# Minibinder design against a Pseudomonas syringae group conjugal transfer protein

The target is a conjugal transfer protein from the Pseudomonas syringae group, or possibly one domain of it.

Target sequence: MASATLMQLYTEYNDRLKAQGIKLITFSCPNCNESVETRPAPKGDTWDTLSDCPHCNSMFMKITKGKKAFGLIPDGQSKASARSLTR

Starting binder sequence: SIKEIARELADLLEEIIERYRKNGKSLTFEEMIKIDRLINKLEYLIIDEKKLKKIERYGYELMRAYRKKKPKSIIIKIIEELLRFVKQIIND

Structure prediction before any mutation:
Amino acid sequence: MASATLMQLYTEYNDRLKAQGIKLITFSCPNCNESVETRPAPKGDTWDTLSDCPHCNSMFMKITKGKKAFGLIPDGQSKASARSLTR
Amino acid sequence: SIKEIARELADLLEEIIERYRKNGKSLTFEEMIKIDRLINKLEYLIIDEKKLKKIERYGYELMRAYRKKKPKSIIIKIIEELLRFVKQIIND
């Protein structure tokens, strides 16, 4: 069950970003396919962070490059995790 | 609460720094995950725009250094700077 608290935090955070003039972009949650808003990365940058889907509460690596974002489910191959995270 | 999350993060960062000083061992994958998750929780709760930008920068810089396999000393220096900032949040 997606907690109303997580959805509320997500919504309030995004609203604060929008109030700062940031235009959010969207991508699909890699677990549930629901639309997720996020801030774009600066031009030429790739920003990586773990994120929790506000709809299904799954954890994924959010990779944002400029105005494009996508999520990757961290896999169970711990030895290869650095290669997966560096993409 | 913000202070409880910040205290949990500070404790983890102190443990990592102490282990590095004693054994020369760096940040593990599990620890990087825990740090990133605690930073993301703080980002949702911090209202002050300057503090929010600062914690976001530490989070991106640390994850980038880890994923780029920067030297242990570089990673630990970022962790030490993050710890100082987190302690400011706790003491606010």

All structures and effects on binding are computed rather than measured, so they may be mistaken.

## Around target Y13, R39 and L50

Round 1 makes E56→I/K69→N in the starting binder, and the modelled interface improves. Binder E56 gives up a hydrogen bond to target Y13 and a salt bridge with target R39, while the isoleucine packs against target R39 and W47. Binder E43 now hydrogen-bonds to the tyrosine, so the design may gain nonpolar packing without leaving that polar group unpaired. Binder loop position 69 has no lasting contact either way. Both substitutions are kept.

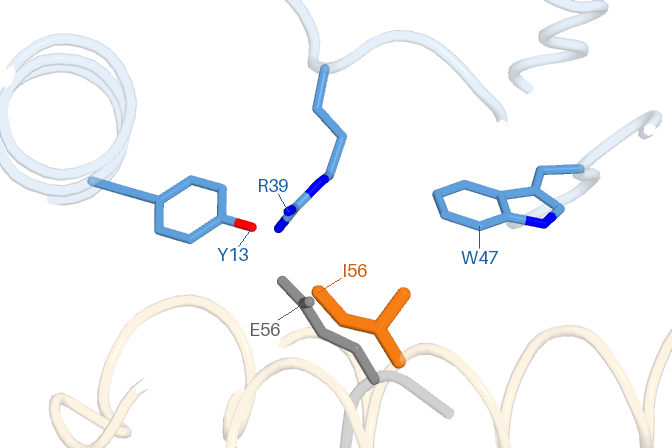
E56→I beside target Y13, R39 and W47, with the old side chain gray, the new one orange and target residues blue. These views use one predicted model apiece and draw its polar contacts as dashes; some don't hold up in repeat predictions, and the text doesn't count them.

Round 2 tries N40→F/N69→P, and the modelled interface deteriorates sharply. Binder N40, in helix 2, hydrogen-bonds to target T49 and the backbone of target L50, which a phenyl ring cannot do. The variant has no reliable placement on the target, however, so this explanation is an inference, and proline could also strain the binder loop. Neither substitution is kept.

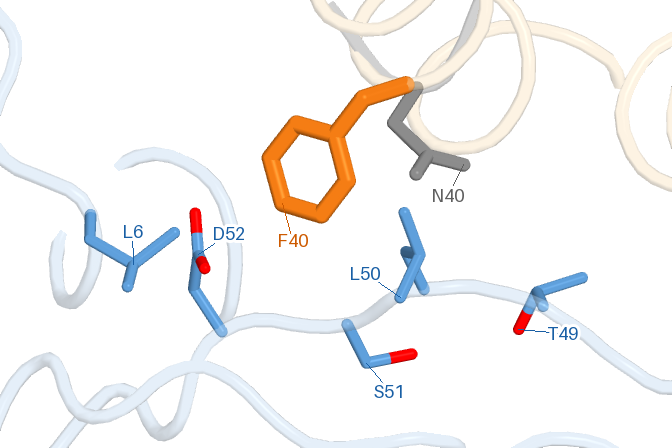
N40→F with target L6, T49, L50, S51 and D52.

With I33→K/D36→H/K41→L/L52→E in round 3, the modelled interface improves. In binder helix 3, L52 only packs against target Y13, whereas E52 adds a hydrogen bond to it and salt bridges with target R16 and R39. In helix 2, binder position 33 shifts from target L50 to M59, H36 replaces the aspartate's hydrogen bonds with packing on target L50, and L41 grazes target L9. Placing an acid beside the arginines is a plausible source of the gain, though it is not isolated. All four carry forward.

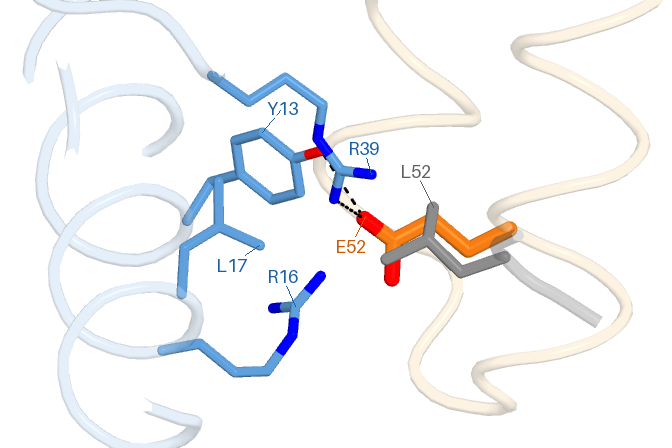
L52→E among target Y13, R16, L17 and R39.

## The strand surface around target W47, D48 and M61

Round 4 introduces F29→M/M32→W/K33→F/R67→E and leaves the modelled interface essentially unchanged. Binder position 29 loses its packing on target L50 and P74, but the new W32 and F33 both reach that leucine. Binder E67 turns a salt bridge with target D48 into a close approach of like charges. The added aromatic packing may offset these losses. The round 3 binder remains the best design so far.

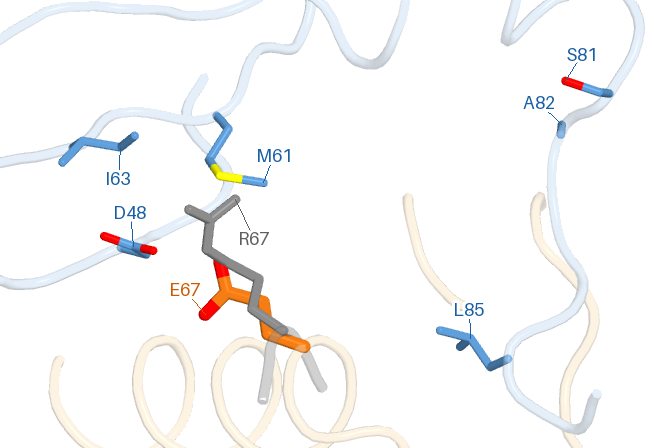
R67→E near target D48, M61 and L85.

In round 5, H36→Y/Y44→N/M63→R/R67→I makes the modelled interface deteriorate severely. No dependable bound arrangement emerges, leaving only the old contacts as clues. Asparagine is probably too small to replace binder Y44 against target L6, L9, Y10 and Y13. Binder R63 brings a charge to where methionine meets target L50 and M61, and binder I67 cannot form a salt bridge with target D48. Any of these, or the larger ring at binder position 36, could contribute. The set is dropped.

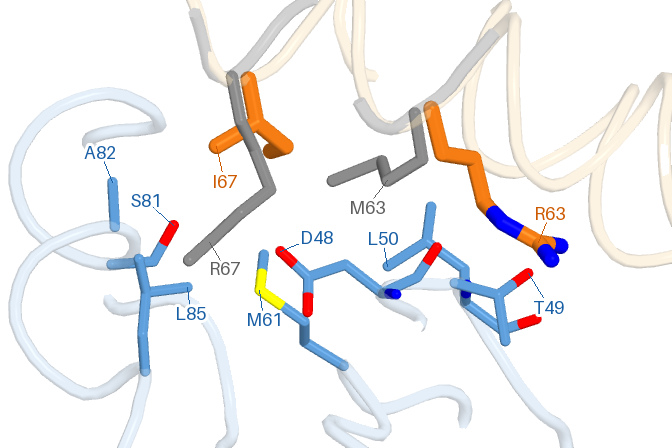
R67→I/M63→R laid onto the earlier design's pose, with target D48, T49, L50, M61 and L85.

Round 6 tests E49→R/Y60→L, and the modelled interface improves. Both sit in binder helix 3. The long arginine lies against target Q20, which the glutamate only brushes. The leucine keeps the tyrosine's packing on target W47 and T49 but no longer meets target D48. Better reach at 49 or a more compact fit at 60 could explain the gain. Both join the best design so far.

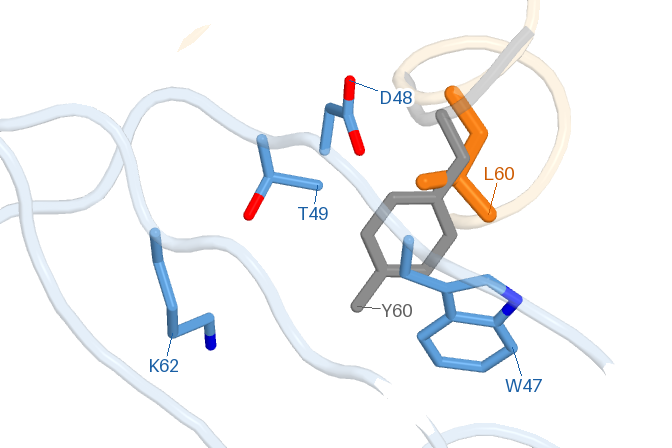
Y60→L beside target W47, D48, T49 and K62.

## The target helix and the patch around L50 and M59

After S26→K/Y44→H/M63→Q/R67→H in round 7, the modelled interface deteriorates markedly. The smaller ring of binder H44 keeps target Y10 and Y13 but loses L6 and L9, and binder E43 also loses its hold on target Y13. Binder Q63 retains only target M61, while binder H67 gives up the salt bridge with target D48. Binder position 26 stays off the interface. The cost probably comes from several sites, and the variant is set aside.

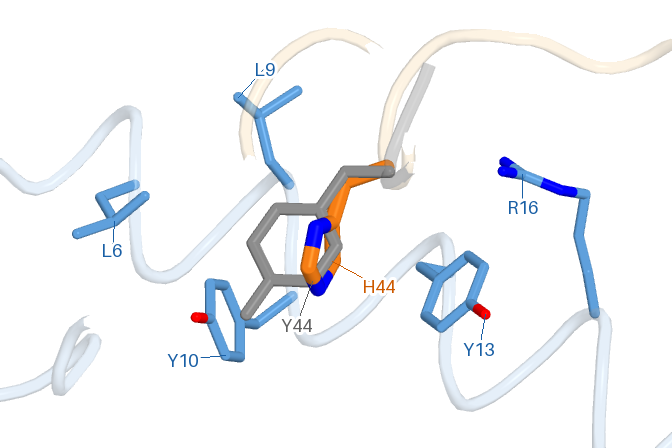
Y44→H against target L6, L9, Y10, Y13 and R16.

Round 8 combines F29→Y/K33→S/L60→F/Y66→L, and the modelled interface deteriorates by a wide margin. Binder positions 29 and 66 both lose their packing on target L85, and the short S33 scarcely reaches target L50 and M59. Binder F60 keeps target W47 but loses T49. Thinner packing across this surface is a likely cause, with no single substitution identifiable as responsible. None is retained.

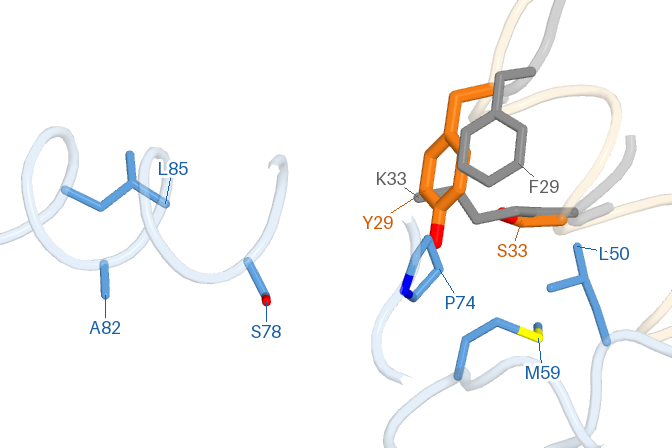
F29→Y/K33→S with target L50, M59, P74 and L85.

Round 9 makes E43→L/L45→Q, and the modelled interface holds level. Binder L43 still packs against target Y13 without the glutamate's hydrogen bond, while binder Q45 makes fuller contact with target L9 than the leucine does. The hydrogen bond may be dispensable because binder E52 also supplies one to that tyrosine. The round 6 binder stays as the best design so far.

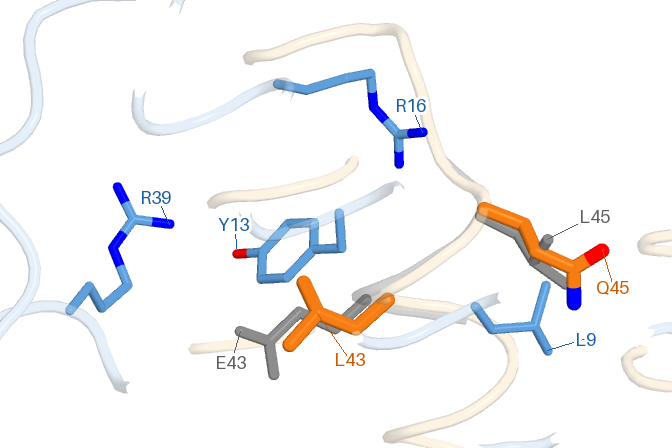
E43→L/L45→Q beside target L9, Y13, R16 and R39.

With Y44→I/L60→Y in round 10, the modelled interface deteriorates. Binder I44 keeps target L9, Y10 and Y13 but falls short of L6. Binder Y60 regains contact with target D48, while binder I56 comes away from target W47. Shorter reach at 44 and renewed bulk at 60 are both plausible costs, and the pair is discarded.

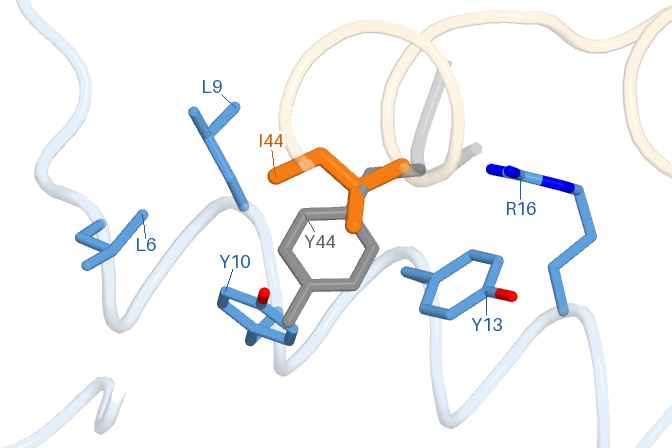
Y44→I with target L6, L9, Y10, Y13 and R16.

Round 11 brings I17→R/H36→M/L45→Q/V86→A, and the modelled interface improves. Binder M36 packs on target L50 as histidine does, but a flexible nonpolar chain may suit the leucine better. Binder Q45 again settles against target L9, although this brings no net gain in round 9. Binder positions 17 and 86, in helices 1 and 4, have no persistent target contacts to explain any effect of theirs. All four are kept, with the credit unresolved.

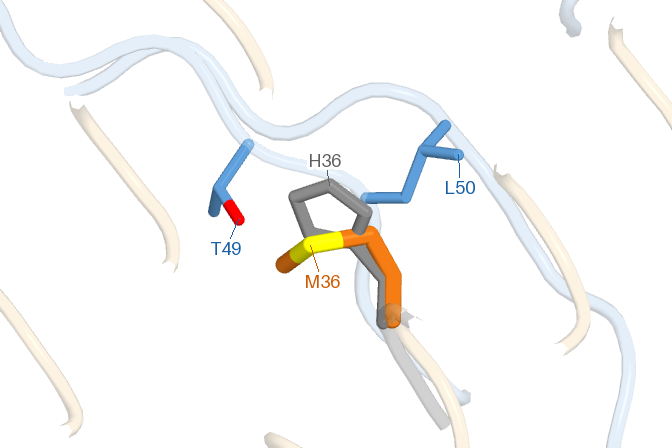
H36→M next to target T49 and L50.

## Target R16, R39 and the neighbouring helix and strands

In round 12, K33→M/E52→D causes the modelled interface to deteriorate steeply. Binder M33 still packs against target M59. The binder's new aspartate keeps the salt bridge with target R39 but, being a methylene shorter, loses the hydrogen bond to target Y13. This suggests that glutamate's reach matters, although removing the charge at binder position 33 may also count. The round 11 binder remains the best design so far.

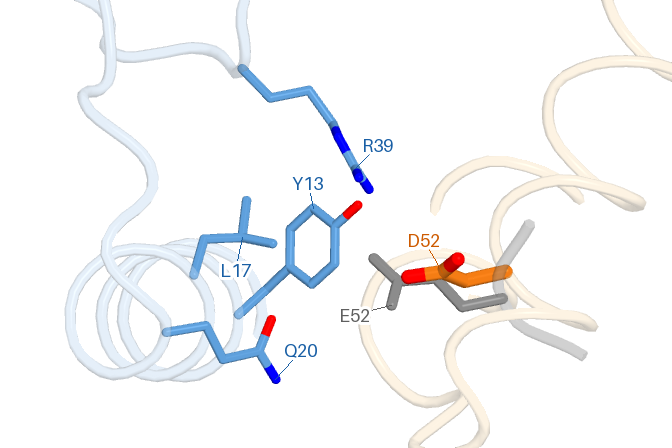
E52→D among target Y13, L17, Q20 and R39.

Round 13 tries E18→D/I47→H, with little change in the modelled interface. In the loop between binder helices 2 and 3, H47 preserves the packing on target R16 and adds a hydrogen bond to it. Binder position 18 has no stable target contact. The new bond may merely replace one to water, and neither substitution is adopted.

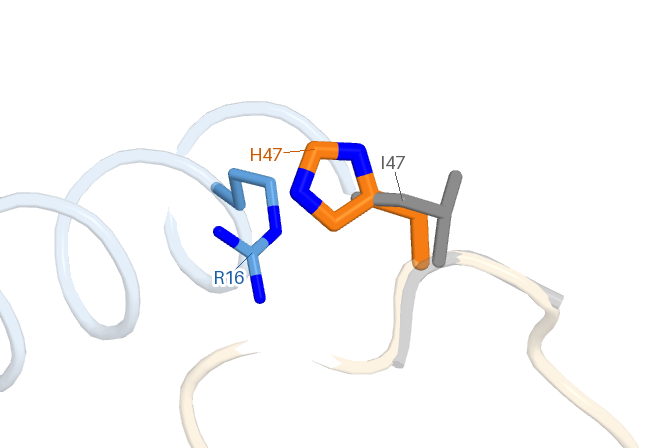
I47→H beside target R16.

Under Y44→F/M63→L in round 14, the modelled interface deteriorates. Binder F44 lacks only the hydroxyl, yet it loses target L6. Binder L63 touches target T49, L50 and M61 just as methionine does, while binder F29 slips off target L50. The full length of tyrosine may matter, though a poorer fit of the branched leucine cannot be excluded. Both are dropped.

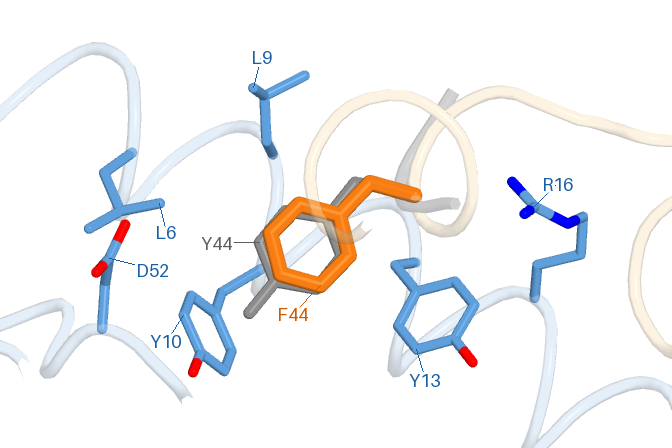
Y44→F with target L6, L9, Y10, Y13, R16 and D52.

Round 15 pairs E43→L/I47→H, and the modelled interface stays about the same. Binder position 43 again keeps its packing on target Y13 while losing the hydrogen bond, and binder H47 again adds a bond to target R16. Together with rounds 9 and 13, this suggests that both positions tolerate some variation. The best design so far is unchanged.

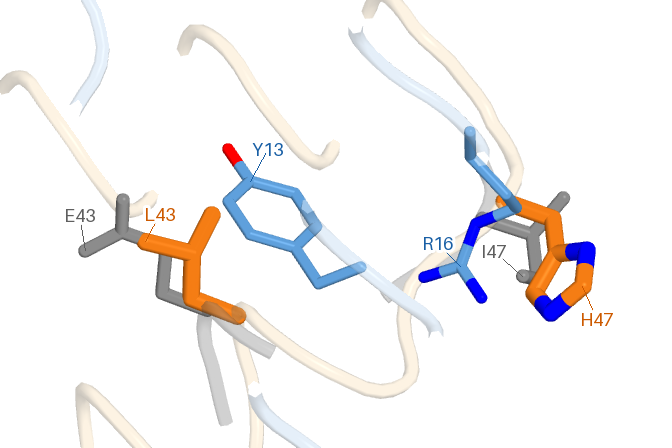
E43→L/I47→H next to target Y13 and R16.

Round 16 introduces M32→R/N40→D/I47→T/R49→E, and the modelled interface deteriorates greatly. Binder D40 hydrogen-bonds to target S51 in place of the L50 backbone, and brings negative charge near target D52. Binder E49 loses target Q20, binder R32 finds no lasting partner, and binder T47 stays on target R16. Binder F29 also leaves target L50 and P74. Losing the amide at 40 may unsettle the fit along the strand, consistent with round 2, but the other substitutions could share the cost. None carries forward.

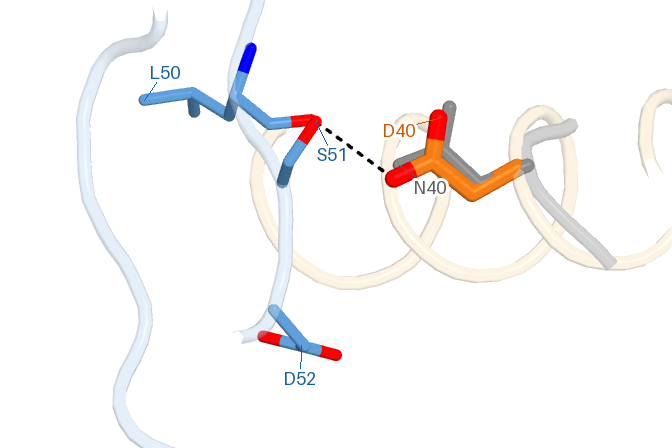
N40→D beside target L50, S51 and D52.

With K33→W/E52→T in round 17, the modelled interface deteriorates sharply. The variant cannot be positioned on the target with confidence. Threonine is uncharged and probably too short to reproduce the links from binder E52 to target Y13 and R39. Tryptophan might crowd target M59, although phenylalanine at binder position 33 is accommodated in round 4. The pair is rejected.

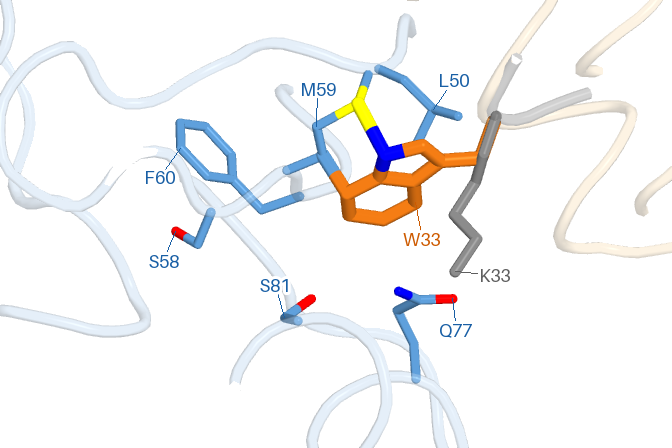
K33→W near target L50, S58, M59 and F60.

## The interface as a whole

The best design overall is the round 11 binder, whose modelled interface is confidently predicted and greatly improved over the start. Relative to the starting binder, it carries I17→R/I33→K/D36→M/K41→L/L45→Q/E49→R/L52→E/E56→I/Y60→L/K69→N/V86→A.

Final binder sequence: SIKEIARELADLLEEIRERYRKNGKSLTFEEMKKIMRLINLLEYQIIDRKKEKKIIRYGLELMRAYRKNKPKSIIIKIIEELLRFAKQIIND

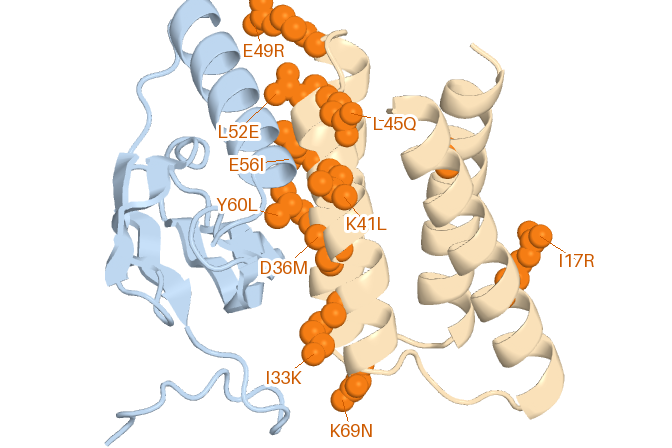
The whole final complex, with the target pale blue, the binder pale orange and side chains that differ from the start as orange spheres.

Because every round changes several residues, the preferences at individual positions are inferences. Against the target helix, the predictions favor tyrosine at binder position 44, spanning target L6, L9, Y10 and Y13. They also favor glutamate at binder position 52, long enough to link target Y13 and R39, and a long side chain such as arginine at 49 to reach target Q20. Binder positions 43 and 47 appear more forgiving.

Across the target strands, the predictions favor mostly nonpolar packing: binder F29 and M36 on target L50, binder I56 and L60 on target W47, and binder M63 on target T49, L50 and M61. Long or polar side chains complete the surface, with binder K33 along target M59, binder N40 bonded to the target L50 backbone, and binder R37 and R67 paired with target D52 and D48 respectively.

The predictions disfavor designs that shrink the binder's Y44, shorten its E52, exchange its N40 for a ring or an acid, or put a polar residue at 63. They favor preserving these side chains and their reach over simply adding hydrogen bonds.